Designing an antibody Fv against ribosomal protein eL22

The target is large ribosomal subunit protein eL22: MKQVLKFTLDCTHPVEDGIMDAANFEQFLQERIKVNGKAGNLGGGVVTIERSKSKITVTSEVPFSKRYLKYLTKKYLKKNNLRDWLRVVANSKESYELRYFQINQDEEEEEEED

The starting Fv, numbered sequentially along each chain, is: VH: DVQLQESGPSLVKPSQTLSLTCSVTGDPIKVKLLSWIRKFPGNRLEYMGYVNFIDMQYYNPSLKSRISITRDTSKNQYYLDLNSVTTEDTATYYCANIYRGYWGQGTLVTVSA VL: DIVLTQSPATLSVTPGNSVSLSCRASQSIRNFLHWYQQKSHESPRLLIKFASERFSGIPSRFSGSGSGTDFTLSINSVETEDFGMYFCQQSYQQPFTFGGGTKLEIK

Computed backbone of the complex, before any changes:
Amino acid sequence: MKQVLKFTLDCTHPVEDGIMDAANFEQFLQERIKVNGKAGNLGGGVVTIERSKSKITVTSEVPFSKRYLKYLTKKYLKKNNLRDWLRVVANSKESYELRYFQINQDEEEEEEED
Amino acid sequence: DVQLQESGPSLVKPSQTLSLTCSVTGDPIKVKLLSWIRKFPGNRLEYMGYVNFIDMQYYNPSLKSRISITRDTSKNQYYLDLNSVTTEDTATYYCANIYRGYWGQGTLVTVSA
Amino acid sequence: DIVLTQSPATLSVTPGNSVSLSCRASQSIRNFLHWYQQKSHESPRLLIKFASERFSGIPSRFSGSGSGTDFTLSINSVETEDFGMYFCQQSYQQPFTFGGGTKLEIK
């Protein structure tokens, strides 16, 4: 029996506020996700990426870690100068959410807890 | 509740700059992105662009050399400038947050000699 | 740019009857299709988000369906207040685009 892994990244707020282009982010993931050491083809379809209502869902028939999705998302945010605004926060075992960085800079960031 | 209202001249001469203001009342903190949309005679709608709460802008490539969208947070106002207008820019102009369904009433701008 | 083609251009209906309005996209936009109503001298009113999600306060007689390239707005038992223009709009990629509209008028 093939075990299917499904991870969701909720980009609703930054996409609706015009900070982040969801189509551009989806394309970045398509280009960067490696399967058996190769990027750019999603392992010939063993990994799929879907975008719905500003949520990105990665479905994988092969080993794929939630932390790998977080890693790639952080690289995207840095590349697009969004790290000052957005943090990748786990909101379940199978999901992440992009939350705004708290403007009050006296508080610790939850991102450090991963 | 958020209310949006466009203001500015109703008549602009060709080659001039069309300048409009969108005023936000009610709960302006909820408007994190403000778009400008125009409706031409004949009911064609065109998405012009946006500015968001951190001053990132998007401009429709069809307008990019002529359009500027800015804001003033102290006044809860957003601005549209469209340079070098022609009669083809005659339209009703709306400010909106289309994701949240807030639209202004629209203002008709006529470009005529 | 993604072209949205609405049909028919004009749809005449007797109040109480049901109608369907079509919107076709020039490429897949998945479910990133939204429906607006615009009556004379009013601003557009958001009816349906993401192909099928009714916006807050919209009567249940309005419903949306479809995905990919073919989308439908359905109005069950049209009321006199429903006459006006209907537009679809895609948010799949910039620039966002609108369909040419369907005029719903009394028969």

All structures, and all verdicts on whether a replacement strengthens, weakens or maintains binding, come from computation rather than measurement.

Light-chain Y92 in CDR-L3 rests against target R51 and hydrogen-bonds to it through the backbone. What does Y92A do?

Result: It is predicted to destabilize the complex greatly, and no reliable binding arrangement emerges. Alanine keeps the backbone, so the loss probably lies in the side chain that lay against R51.

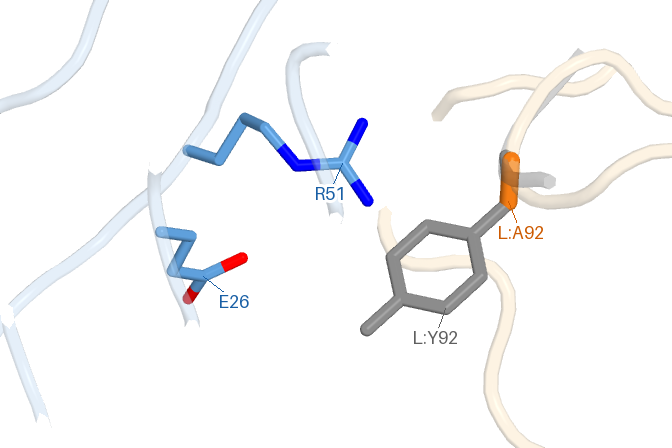
Light-chain Y92A overlaid on the starting pose near target E26 and R51, with the old side chain gray, the new one orange and target residues blue. The close-ups each come from a single predicted structure, whose polar contacts are dashed; the discussion ignores those that don't recur across predictions.

Heavy-chain Y50 in CDR-H2 lies against target G18 and hydrogen-bonds to its backbone. How does Y50L fare?

Result: Leucine is predicted to be very harmful, leaving the docking uncertain. Glycine offers little but backbone, which a polar ring probably suits better than an aliphatic branch.

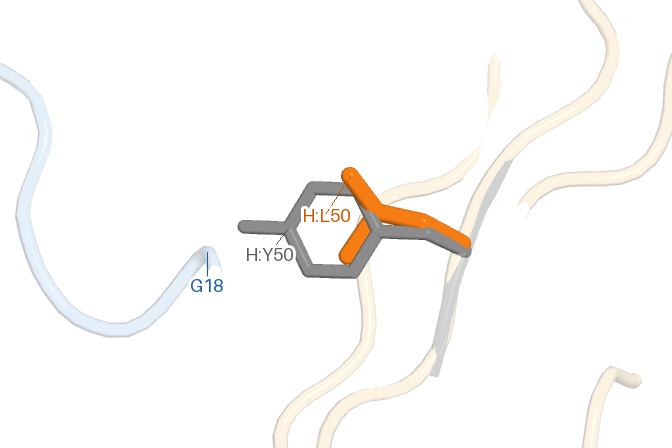
Heavy-chain Y50L overlaid on the starting pose beside target G18.

Heavy-chain N52, also in CDR-H2, hydrogen-bonds to the backbone of target D17 and G18. What follows from N52R?

Result: The replacement is predicted to destabilize the complex severely, and the Fv finds no dependable position. Despite the acidic residues nearby, arginine may be too long for a spot so close to the target backbone.

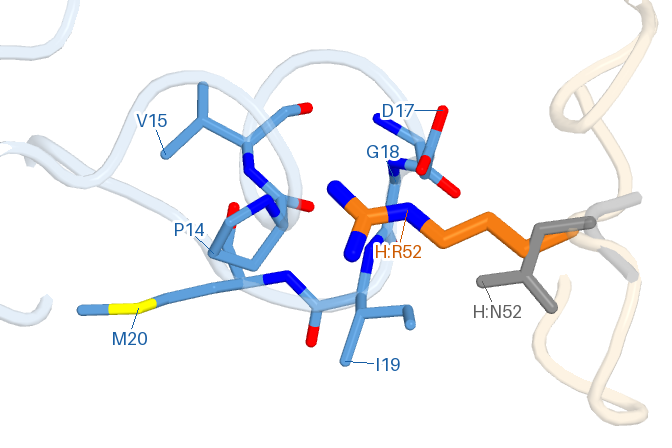
Heavy-chain N52R overlaid on the starting pose near target D17, G18 and I19.

Heavy-chain L33 in CDR-H1 touches target D17. What is the effect of L33F?

Result: This variant is predicted to be very harmful and yields no trustworthy model of the complex. The ring may crowd the target.

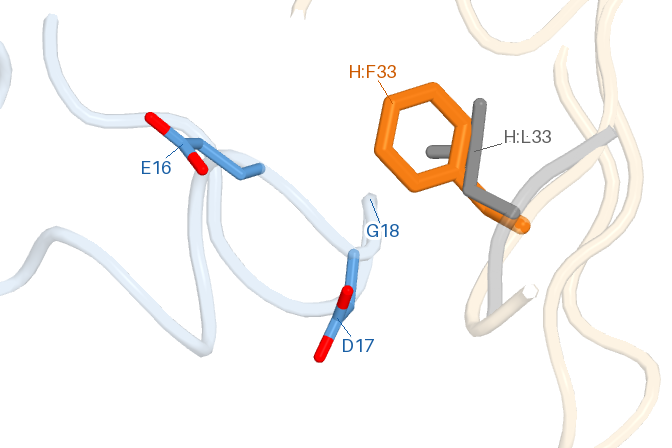
Heavy-chain L33F overlaid on the starting pose near target E16, D17 and G18.

Heavy-chain Y99 in CDR-H3 leans on target E16. What happens with Y99V?

Result: Valine is predicted to destabilize the complex greatly, with no clear bound position. It probably cannot supply the broad surface that tyrosine presents to E16.

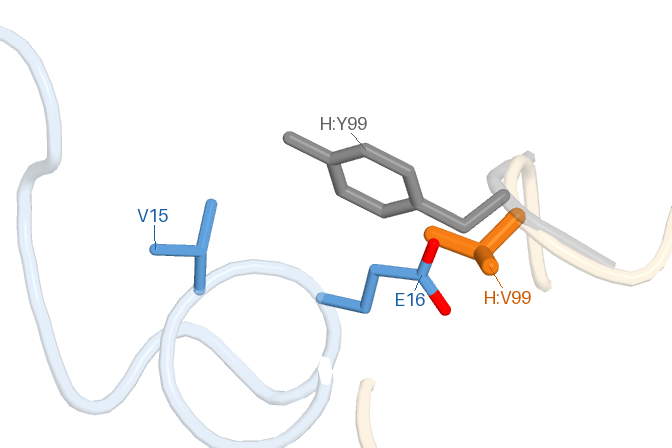
Heavy-chain Y99V overlaid on the starting pose near target V15 and E16.

Heavy-chain F53 in CDR-H2 sits against target I19, W85 and Y100. How does F53N compare?

Result: It is predicted to be very harmful, and the docking becomes unreliable. A small polar amide is likely a poor partner for this hydrophobic patch.

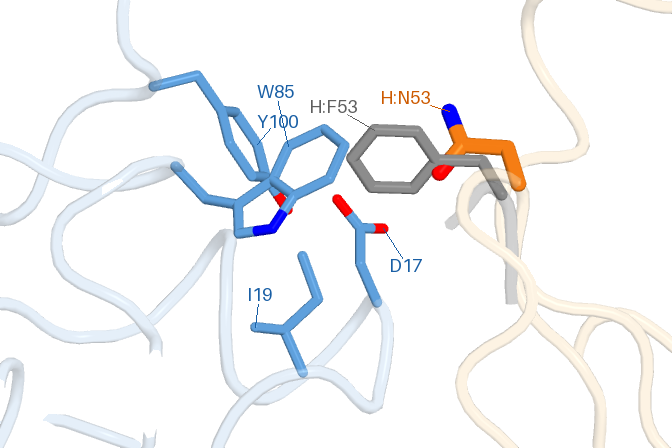
Heavy-chain F53N overlaid on the starting pose near target I19, W85 and Y100.

What does heavy-chain N52F do in place of the asparagine that bonds to the backbone of target D17 and G18?

Result: Phenylalanine is predicted to destabilize the complex severely, again without a credible arrangement. Together with N52R, this suggests the position needs a compact hydrogen-bonding side chain.

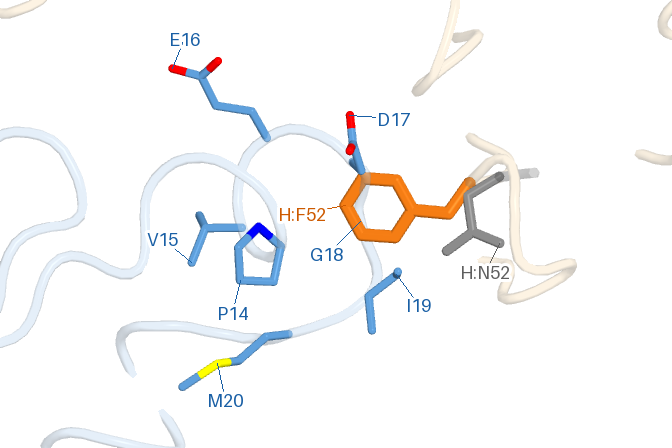
Heavy-chain N52F overlaid on the starting pose near target D17, G18 and I19.

Light-chain N31 in CDR-L1 hydrogen-bonds to target S52. What comes of N31D?

Result: The replacement is predicted to stabilize the complex, and this variant becomes the current lead. D31 keeps the bond to S52, nestles against that residue and adds a hydrogen bond to the backbone of target K53. A carboxylate plausibly suits a stretch flanked by the basic R51 and K53. Elsewhere, heavy-chain R100 loses its salt bridge to target D17.

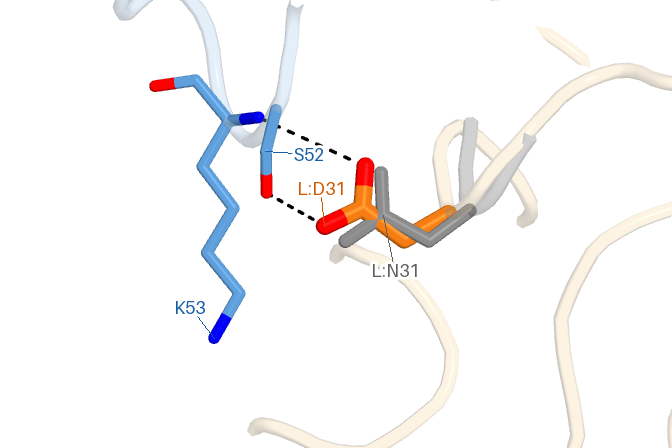
Light-chain N31D with target S52 and K53.

With light-chain D31 in place, heavy-chain L33 still touches target D17. How does L33F fare in this setting?

Result: It is predicted to be harmful relative to the current lead. F33 reaches target D17 and G18, while heavy-chain N52 gains contact with target I19 but loses its hydrogen bond to the D17 backbone. The ring seems to gain surface at the cost of disturbing its neighbour.

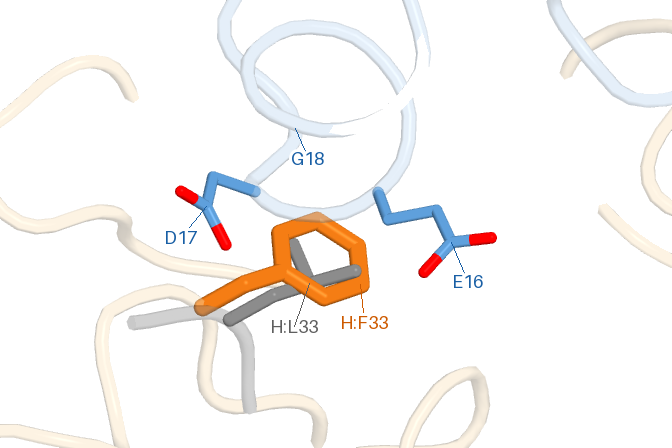
Heavy-chain L33F with target E16, D17 and G18.

Heavy-chain F53 contacts target I19, W85 and Y100, and the adjacent I54 contacts I19 and W85. What does F53I/I54P do?

Result: The pair is predicted to destabilize the complex greatly, leaving no convincing bound structure. Isoleucine may cover less of the patch, and proline may distort the loop, but their effects cannot be separated.

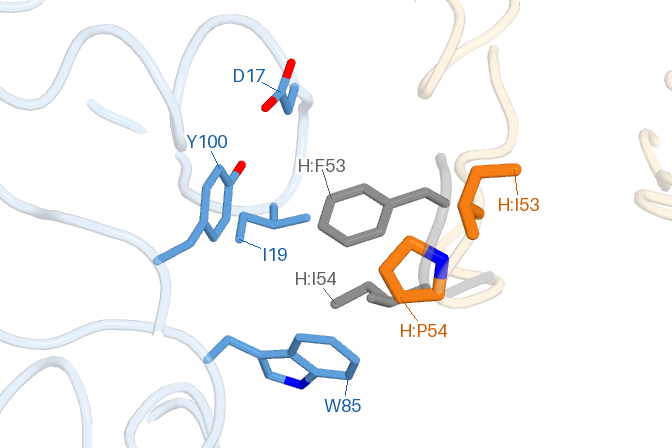
Heavy-chain F53I/I54P overlaid on the current lead's pose near target I19, W85 and Y100.

What happens when L33D replaces the heavy-chain leucine that lies against target D17?

Result: Aspartate is predicted to be very harmful, and the Fv's placement becomes uncertain. Repulsion from target E16 and D17 is a likely cause.

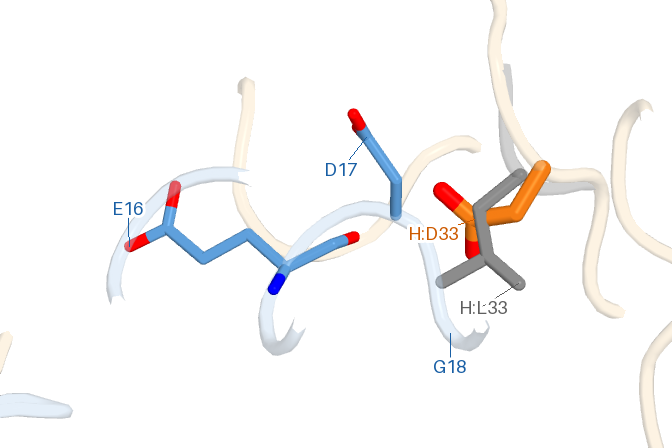
Heavy-chain L33D overlaid on the current lead's pose near target E16, D17 and G18.

Heavy-chain L33 touches target D17, while light-chain F32 in CDR-L1 rests on target R51 and S52. What is the outcome of heavy-chain L33V with light-chain F32N?

Result: Together they are predicted to stabilize the complex greatly, and both enter the current lead. V33 retains contact with D17, and N32 hydrogen-bonds to the backbone of target K53, although light-chain E53 loses some contact with that lysine. Valine may fit a tight space while asparagine satisfies an exposed backbone group, but neither can be credited alone.

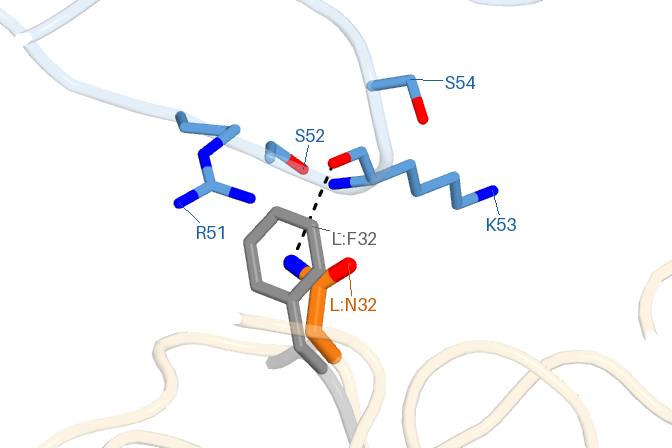
Light-chain F32N with target R51, S52 and K53.

Heavy-chain Y99 lies against target E16, and light-chain Y92 contacts target R51 with an added backbone hydrogen bond. What does heavy-chain Y99D with light-chain Y92F do?

Result: This combination is predicted to be very harmful. D99 still touches E16 but brings two negative charges together, and F92 holds no consistent contact with the target. Charge repulsion, loss of the light-chain hydroxyl, or both could be responsible.

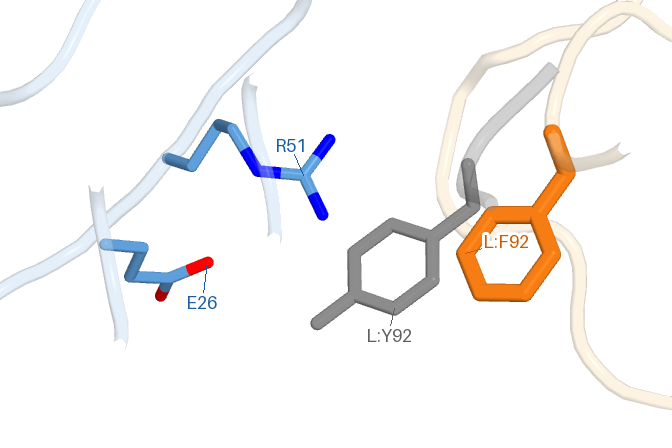
Light-chain Y92F with target E26 and R51.

Heavy-chain Y50 touches target G18 and bonds to its backbone, while light-chain N32 bonds to the backbone of target K53. How does heavy-chain Y50H with light-chain N32W compare?

Result: The pair is predicted to be harmless but no real gain, so the current lead stands. H50 only grazes G18, whereas W32 spreads over target V15, A22, R51 and S54 and hydrogen-bonds to the R51 backbone. Heavy-chain N52 gains contact with target G18 and I19, while heavy-chain M56 loses contact with I19 and light-chain D31 stops resting against K53. Gains and losses may cancel.

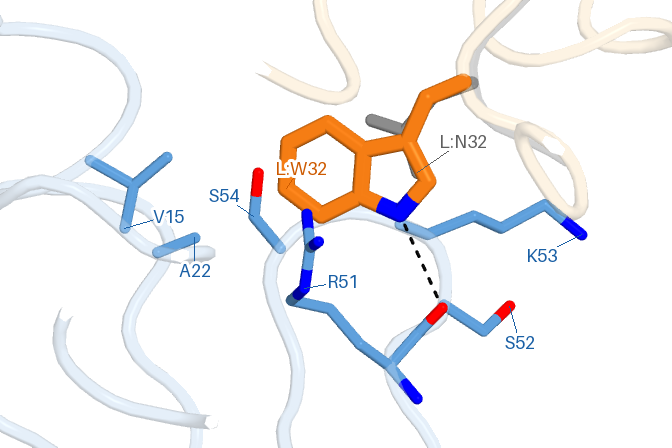
Light-chain N32W with target V15, A22, R51 and S54.

Heavy-chain V33 sits against target D17. What does V33H bring?

Result: Histidine is predicted to destabilize the complex greatly. H33 touches target D17 and G18, and heavy-chain Y50 no longer lies snugly against G18. As with phenylalanine, a ring here appears to interfere with CDR-H2.

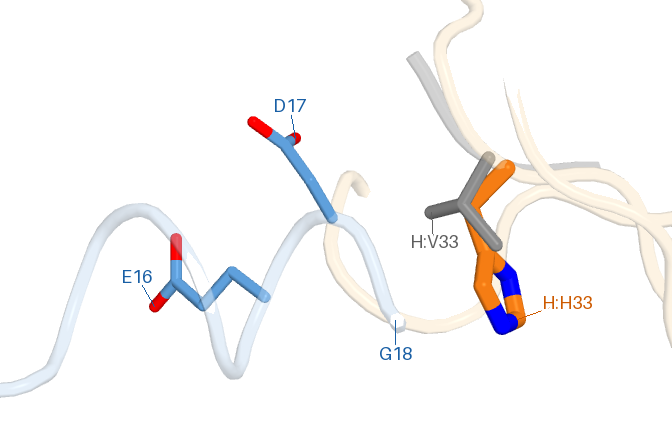
Heavy-chain V33H with target E16, D17 and G18.

Light-chain R30 in CDR-L1 forms a salt bridge with target E26 and lies near the positively charged target R51. What is the effect of R30S?

Result: Serine is predicted to be helpful and joins the current lead. The salt bridge is gone, but S30 hydrogen-bonds to the R51 backbone. That bond and relief from repulsion probably outweigh the loss.

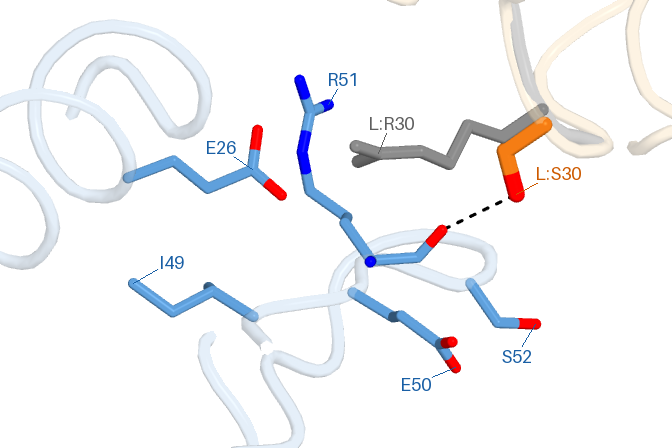
Light-chain R30S with target E26, R51 and S52.

The best design overall carries heavy-chain L33V and light-chain R30S/N31D/F32N. It is predicted to bind far better than the starting Fv, with a confidently modelled interface. Its sequence is: VH: DVQLQESGPSLVKPSQTLSLTCSVTGDPIKVKVLSWIRKFPGNRLEYMGYVNFIDMQYYNPSLKSRISITRDTSKNQYYLDLNSVTTEDTATYYCANIYRGYWGQGTLVTVSA VL: DIVLTQSPATLSVTPGNSVSLSCRASQSISDNLHWYQQKSHESPRLLIKFASERFSGIPSRFSGSGSGTDFTLSINSVETEDFGMYFCQQSYQQPFTFGGGTKLEIK

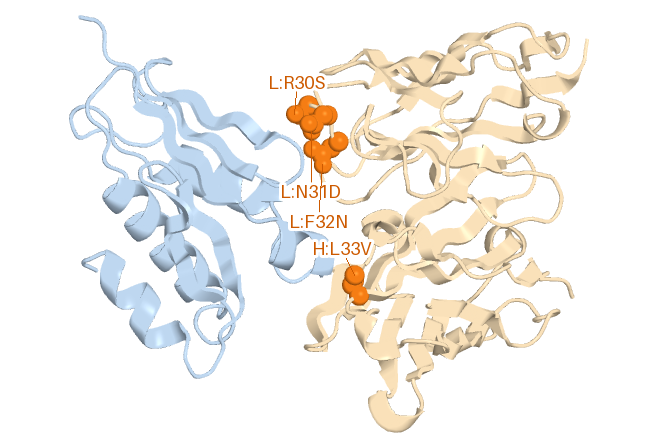
The final complex, with the target pale blue, the Fv pale orange and the replaced side chains as orange spheres.

Along target R51 to K53, the predictions favor short polar side chains that reach the backbone: serine, aspartate and asparagine at light-chain positions 30, 31 and 32. Arginine at 30 is less favorable despite its salt bridge, and tryptophan at 32 is tolerated in the one pairing tried. They also favor keeping light-chain Y92 against R51. Light-chain F50 and E53 meet target K53, though neither is varied here.

Around target E16 to G18, the predictions favor heavy-chain Y99 against E16, a modest aliphatic side chain at heavy-chain 33, and hydrogen bonds to the G18 backbone from heavy-chain Y50 and N52. The target patch of I19, W85 and Y100 is best served by hydrophobic cover, supplied by heavy-chain F53, I54 and M56, with the clearest evidence for F53.

The predictions argue against rings or an acid at heavy-chain 33, bulky residues at heavy-chain 52, like charges facing the target, and exchanging the aromatics at heavy-chain 50, 53 and 99 or light-chain 92 for smaller non-aromatic side chains.